Side-chain swaps in a minibinder against CheD

The surface this 93-residue minibinder covers on the bacterial protein CheD, a probable chemoreceptor glutamine deamidase, is mostly loops, with some strand and helix mixed in. All structures and effects on binding described here are computed, and none is measured.

Target sequence: MEVRETHYLYPSALYASRTPTTVSTILGSCVAVCLWDKELRIGGINHYMLPLWNGNGLASPKFGNIAIEKLIERMLQLGSQKKNLVAKVFGGGEVIETKSHFHIGTRNIEMAETMLRELGIAIVAKSVGGPNGRKLEYDTDTGAVRQRMIQKTI

Starting binder sequence: MKFDKYTISVKANEDNTFDVFLYDPDGKLLDEFILKVKEKNKTPEEKIKVLYEFFKEDAVLKSENSVDFPFDDKQEAISFFYSLALEIKAIFS

Here is the predicted structure of the unmutated complex.
């Protein structure tokens, strides 16, 4: 009996594999986009911190526009077709007690929604925003996501 | 004096708190906060190692119980600084 692969995904990182894998990640204001190819039953996931790379410095997957672009590229390299991809989006929490004009979580959510819409990739589920962080598990073969909200502490 | 980048400095304390500081490139303190976390089974050094690995692309170790996050861009630094409360609470829940 084969033991199921697991992977912990850090901010600014990407993961995609043909091997069925349970990917775990923790999200505060960061966003994870989970892509799944329903025909091949393979998936990938990113974890980005900031919404937009503006051309200065390294084009890092810590930026949402870069992370989403590279995740799609990675899925295509595994044999996927864009038309078969669906997305799920998670994270983008906000700490309500901080200064109210600062909304990095909201901007990270908006990046995912805007870019996936423009690319024609349907968002089939999401759990975004709110005052709490999230722990996620993503199964790359089934596209299933399990989440646990992290309760606010004193 | 060397003026370089907007810098977030994070120090882990023995009382399960973190001090978080935001500096401008001249070293002027712009803002700060203290966070208490639920994690009780890691030393300050272990907590900093976790943060370093978690944010490795941006992180620079300064000591065993402290880590810095330098940014060239002011808005990126401010965004990261204000997001850290939720990130640290999520990591050390």
């Amino acid at each position: 009996m084969e033991v199921r692969e697991t992977h912990y995904l850090y901010p600014s990182a990407l993961y995609a594999s043909r091997t069925p894998t349970t990917v775990s990640t923790i999200l505060g204001s960061c966003v994870a986009v989970c892509l799944w190819d329903k025909e091949l039953r393979i998936g990938g996931i990113n974890h980005y911190m900031l919404p937009l790379w503006n051309g200065n410095g390294l084009a890092s997957p810590k930026f949402g526009n870069i992370a989403i672009e590279k995740l799609i590229e990675r899925m295509l390299q595994l044999g996927s077709q864009k038309k078969n991809l669906v997305a799920k989006v998670f994270g983008g929490g906000e700490v309500i007690e901080t200064k109210s004009h600062f909304h990095i979580g909201t901007r990270n959510i908006e990046m995912a929604e805007t870019m996936l819409r423009e690319l024609g990739i349907a968002i089939v589920a999401k759990s975004v925003g709110g005052p709490n962080g999230r722990k996620l598990e993503y199964d790359t073969d089934t596209g299933a996501v399990r989440q646990r909200m992290i309760q606010k502490t004193i | 004096m060397k003026f370089d980048k907007y810098t977030i400095s994070v120090k882990a304390n023995e009382d399960n708190t973190f001090d978080v500081f935001l500096y401008d490139p001249d070293g002027k303190l712009l803002d700060e906060f203290i966070l208490k976390v639920k994690e009780k089974n890691k030393t300050p050094e272990e907590k900093i190692k976790v943060l370093y690995e978690f944010f490795k692309e941006d992180a620079v170790l300064k000591s065993e119980n402290s880590v810095d996050f330098p940014f060239d861009d002011k808005q990126e630094a401010i965004s990261f600084f204000y997001s850290l409360a939720l990130e640290i609470k999520a990591i050390f829940s």

Swaps are always in the binder. Each design is built on the current lead, initially the starting sequence, and compared with it.

The first design is Phe54→His, in helix 1, where the phenylalanine rests against target Tyr8, Tyr10 and Pro11. Predicted binding is unchanged. Histidine touches the same residues, so a smaller, more polar ring seems to serve equally well. The lead stays as it is.

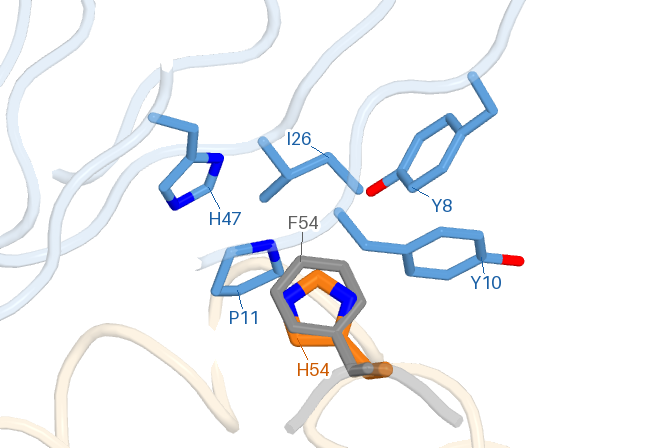
Phe54→His near target Tyr8, Tyr10 and Pro11, with the old side chain gray, the new one orange and target residues blue. The close-ups each come from a single predicted structure, whose polar contacts are dashed; the description keeps to bonds found in a majority of the models.

Asp58→Ala changes a loop residue that forms a salt bridge with target Lys62. The swap is predicted to diminish binding. The complex cannot be modelled reliably, but losing the charge pair is a plausible cause.

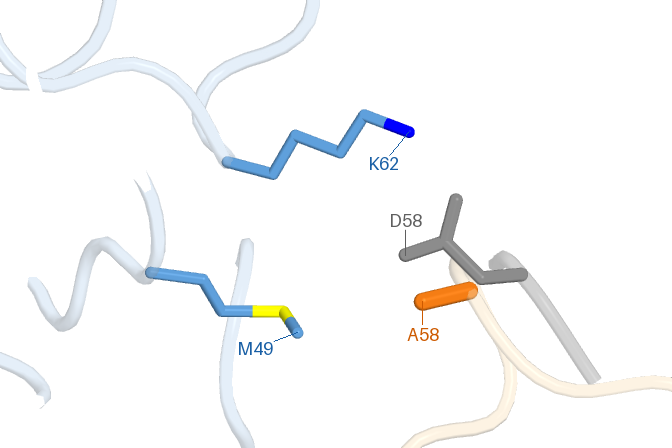
Asp58→Ala beside target Met49 and Lys62.

Phe54→His/Ser79→Asp pairs the earlier ring swap with one in helix 2, where the serine touches target Phe102 and Ile104 and hydrogen-bonds to Arg107. Predicted binding is greatly improved, and this becomes the current lead. Binder Asp79 stays against target Ile104 and forms a salt bridge with Arg107, while binder His54 touches only target Pro11. Since the histidine alone is neutral, the new charge pair probably supplies the gain.

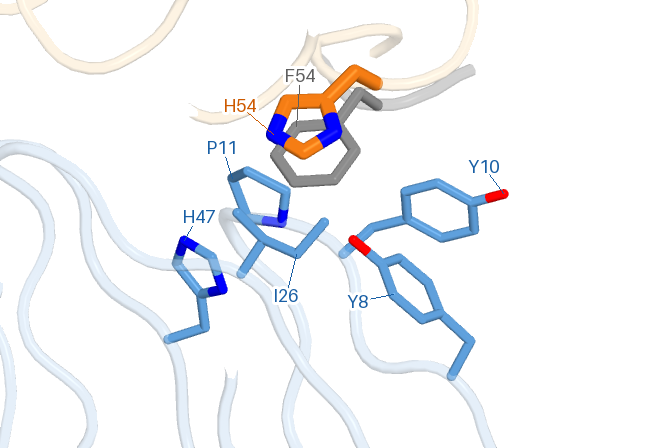
Phe54→His among target Tyr8, Tyr10 and Pro11.

In Phe55→Tyr/Glu57→Met, both swaps fall in a loop, where the phenylalanine contacts target Pro11 and Met49 and the glutamate hydrogen-bonds to target Ser60. Predicted binding holds level, and neither is kept. The tyrosine retains only Pro11 and the methionine finds no lasting partner, suggesting that the Ser60 bond is dispensable.

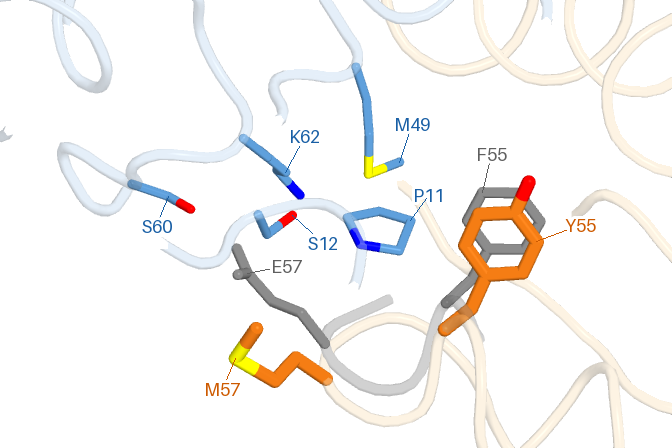
Phe55→Tyr/Glu57→Met with target Pro11, Met49 and Ser60.

Glu87→Val replaces a helix 2 residue that hydrogen-bonds to the backbone of target Gly28, Ser29 and Cys30. Predicted binding is sharply reduced, with no dependable placement of the binder. A carboxylate can accept hydrogen bonds from a run of backbone NH groups, and valine's inability to do so likely explains the loss.

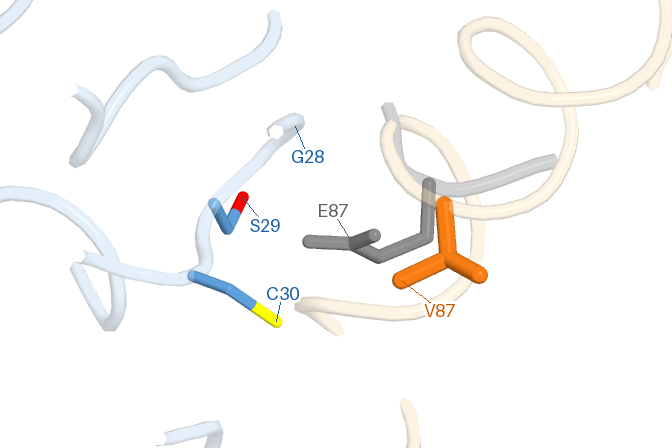
Glu87→Val laid onto the lead's pose, by target Gly28, Ser29 and Cys30.

Next is Lys38→Thr/Leu86→Thr. The loop lysine grazes the target's C-terminal tail, and the helix 2 leucine lies against target Gly28, Gly93, Glu94, Val95, Pro131 and Asn132. The pair is predicted to boost binding and is carried forward. Binder Thr38 touches target Thr153, while binder Thr86 contacts target Gly28, Val95 and Ile96 and hydrogen-bonds to the backbone and side chain of Ser29. Binder His54 also gains a hydrogen bond to target Tyr8. A small polar residue may suit the loops around position 86, though neither swap is tested alone.

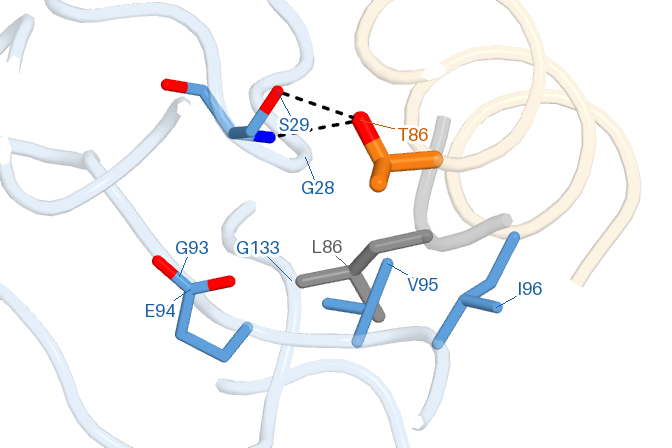
Leu86→Thr amid target Gly28, Ser29, Val95 and Ile96.

Glu76→Ser/Ile91→Leu alters helix 2, where the glutamate pairs with target Lys62 and touches Phe63, and the isoleucine just brushes target Ile26. Predicted binding falls steeply. The serine hardly reaches target Leu50 and Phe63, and the leucine holds no consistent contact. The missing salt bridge is the likelier cause, but the two effects cannot be separated.

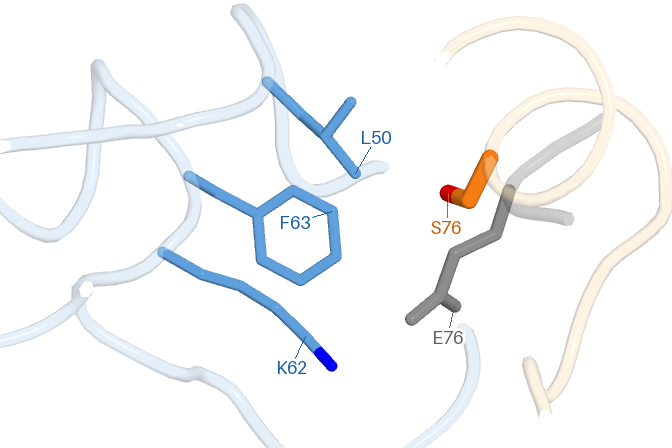
Glu76→Ser near target Leu50, Lys62 and Phe63.

Phe71→Tyr/Glu87→Pro changes a strand residue that skims target Lys62, along with the glutamate that holds the target's Gly28 to Cys30 backbone. Predicted binding is greatly reduced, and the binder's position is uncertain. Proline both removes the carboxylate and tends to distort helices, which could account for this without any contribution from the tyrosine.

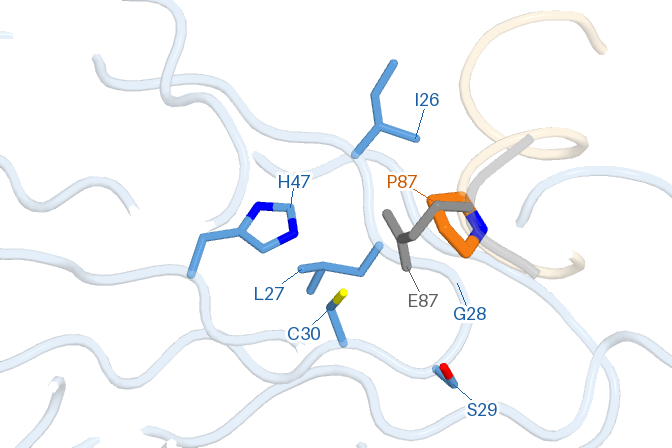
Glu87→Pro overlaid on the lead's pose, with target Gly28, Ser29 and Cys30.

Ile78→Thr swaps a helix 2 residue that leans on target Phe102. It is predicted to diminish binding severely. Threonine still touches that ring, although binder Phe33 loses target Ile96 and binder His54 loses target Tyr8. A hydroxyl may suit the aromatic neighbor poorly, but the local contacts do not explain so large a drop.

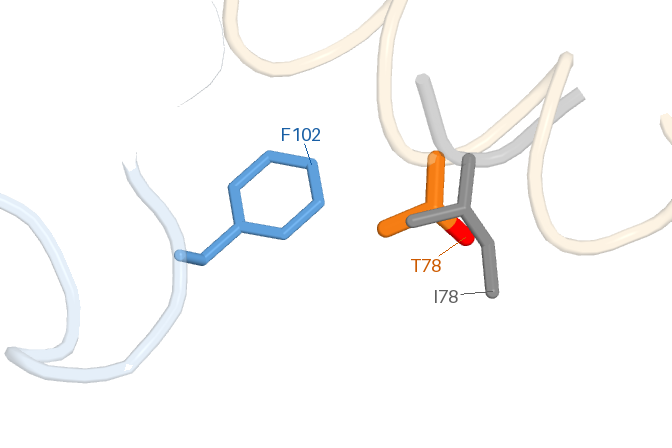
Ile78→Thr next to target Phe102.

Glu57→Asp/Phe80→Arg shortens the loop acid bonded to target Ser60 and replaces a helix 2 ring lying on target Met49. The result is a large reduction in predicted binding, without a trustworthy model of the complex. Position 57 has already tolerated methionine, so suspicion falls on placing a charge against the target's nonpolar Met49.

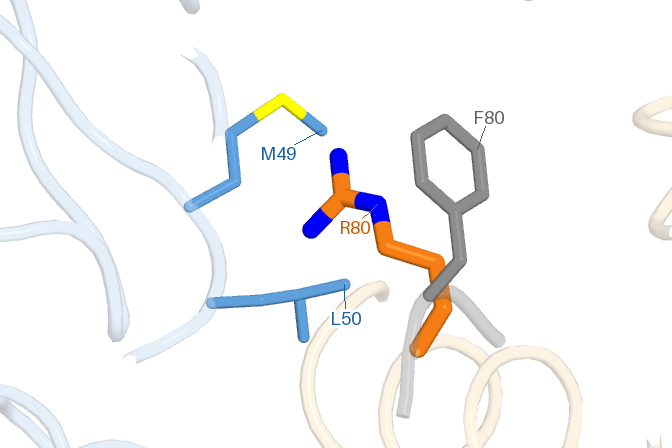
Phe80→Arg by target Met49 and Leu50.

Phe80→Tyr adds a hydroxyl to that same ring on target Met49. Predicted binding is improved, making this the current lead. Tyrosine keeps the Met49 contact, consistent with a preference for an aromatic ring here, but no new contact accounts for the gain.

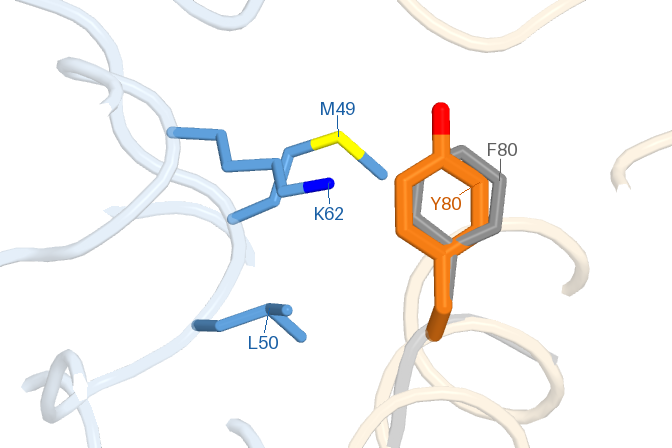
Phe80→Tyr with target Met49, Leu50 and Lys62.

Phe33→Tyr/Glu53→Leu involves a strand residue resting on target Ile96 and a helix 1 residue at the fringe of target Tyr10. Predicted binding is unchanged, so the lead stands. The tyrosine keeps Ile96 and hydrogen-bonds to the backbone of target Glu97, and the leucine settles against Tyr10. These added contacts may only repay the cost of displacing water.

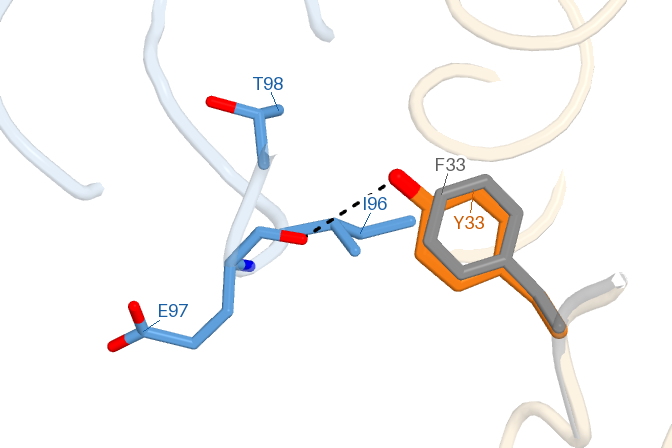
Phe33→Tyr alongside target Ile96, Glu97 and Thr98.

Tyr82→Phe/Thr86→Asn changes a helix 2 tyrosine touching target Thr98 and Phe102, plus the threonine bonded to target Ser29. Predicted binding stays about the same, and neither swap is adopted. The phenylalanine keeps only Phe102. The asparagine still touches Ser29 but hydrogen-bonds to the backbone of target Val95 and Ile96, apparently trading one polar anchor for another.

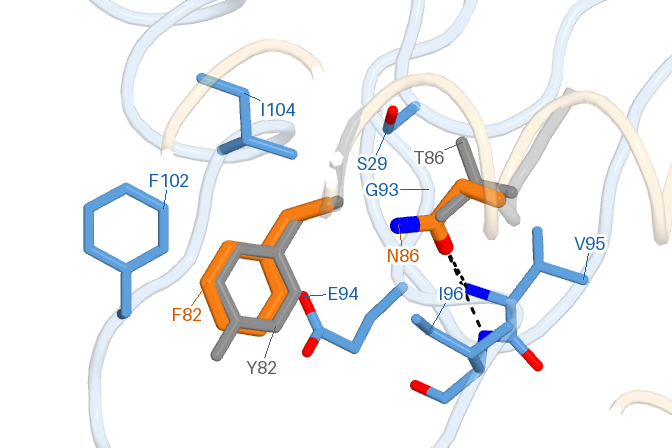
Tyr82→Phe/Thr86→Asn among target Ser29, Val95, Ile96 and Phe102.

Gln75→Asn/Glu87→Arg replaces a helix 2 glutamine with no regular target partner and the glutamate bonded to the target's Gly28 to Cys30 backbone. Predicted binding drops heavily, and no reliable pose emerges. Arginine donates hydrogen bonds where this loop seems to need an acceptor, which fits the results with valine and proline.

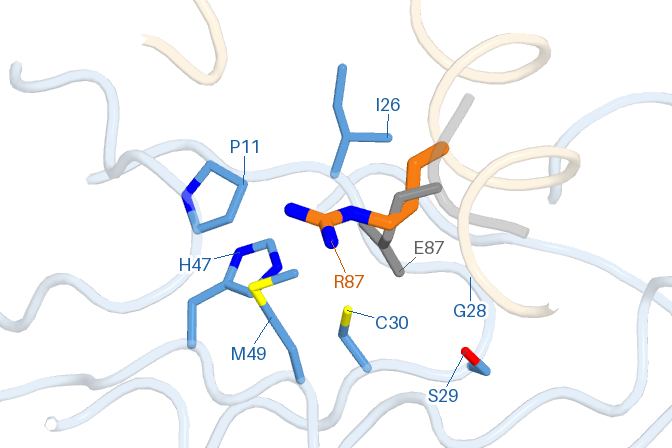
Glu87→Arg near target Gly28, Ser29, Cys30 and His47.

Tyr82→Phe now appears alone, removing the hydroxyl from the ring that meets target Thr98 and Phe102. Predicted binding is unchanged, and the lead keeps its tyrosine. The Phe102 contact survives and the Thr98 contact goes, so the hydroxyl appears to add little.

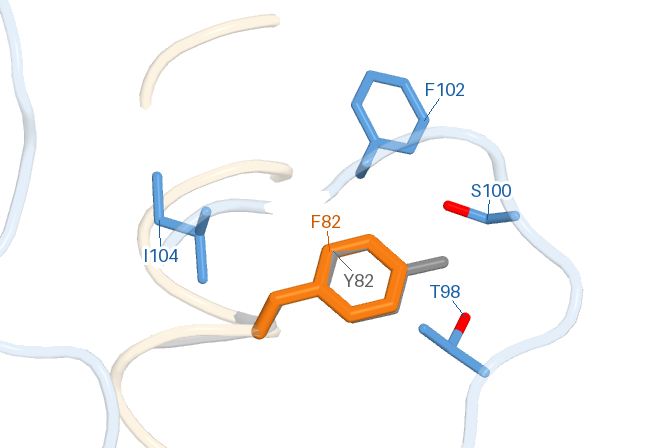
Tyr82→Phe beside target Thr98 and Phe102.

In His54→Tyr/Thr86→Val, the outgoing residues hydrogen-bond to target Tyr8 and Ser29, respectively. Predicted binding is reduced. Tyrosine reproduces the histidine's contacts, whereas valine keeps the threonine's neighbors but loses its hydrogen bonds. That points to the missing hydroxyl, in line with leucine and asparagine at position 86, though the tyrosine could contribute.

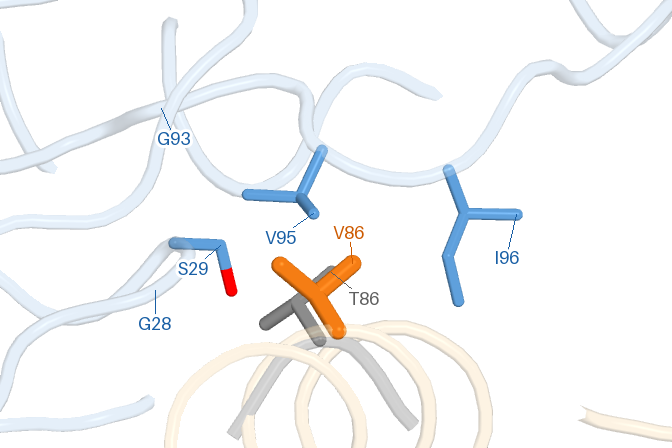
Thr86→Val with target Gly28, Ser29, Val95 and Ile96.

Ser83→Tyr changes a helix 2 serine that touches target Met49 and Ile104 and hydrogen-bonds to the Met49 backbone. The swap is predicted to diminish binding greatly, and the bound arrangement is unresolved. Most likely the ring cannot fit where the serine sits.

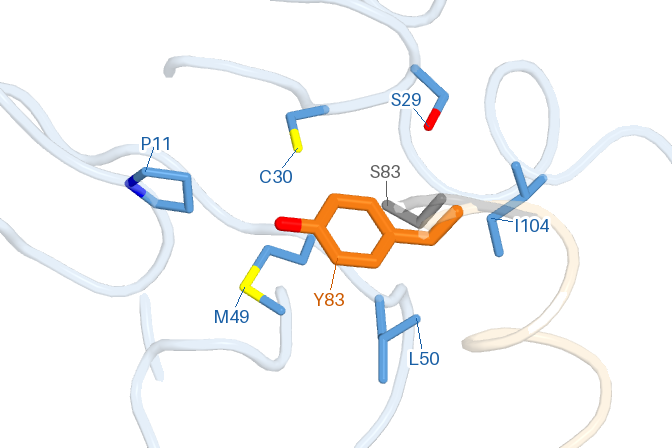
Ser83→Tyr amid target Cys30, Met49, Leu50 and Ile104.

The best design overall is Lys38→Thr/Phe54→His/Ser79→Asp/Phe80→Tyr/Leu86→Thr. Its interface is modelled with confidence, and its predicted binding is greatly improved over the start.

Its sequence: MKFDKYTISVKANEDNTFDVFLYDPDGKLLDEFILKVTEKNKTPEEKIKVLYEHFKEDAVLKSENSVDFPFDDKQEAIDYFYSLATEIKAIFS

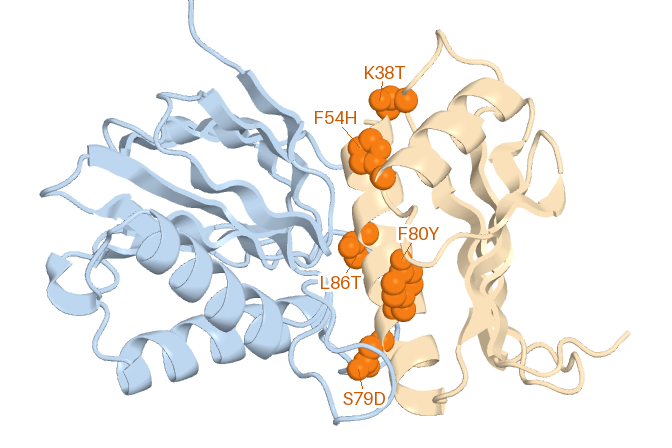
The whole final complex, with the target pale blue, the binder pale orange and side chains that differ from the start as orange spheres.

Against CheD, the predictions favor a binder whose helix 2 carries most of the interface with well-placed acids. Binder Glu87 faces the target's Gly28 to Cys30 backbone, binder Asp79 pairs with target Arg107, and binder Glu76 joins the loop residue Asp58 at target Lys62. Around these, the favored residues are isoleucine at 78 against target Phe102, an aromatic at 80 (preferably tyrosine) against target Met49, a small serine at 83, and a compact hydrogen-bonding residue such as threonine or asparagine at 86.

Binder positions 33, 54, 55 and 82 appear to tolerate exchanging one ring for another. The predictions argue against removing those four acids, making 78 polar, adding bulk at 83 and, on the weaker evidence of paired swaps, putting a charge at 80 or a purely nonpolar side chain at 86.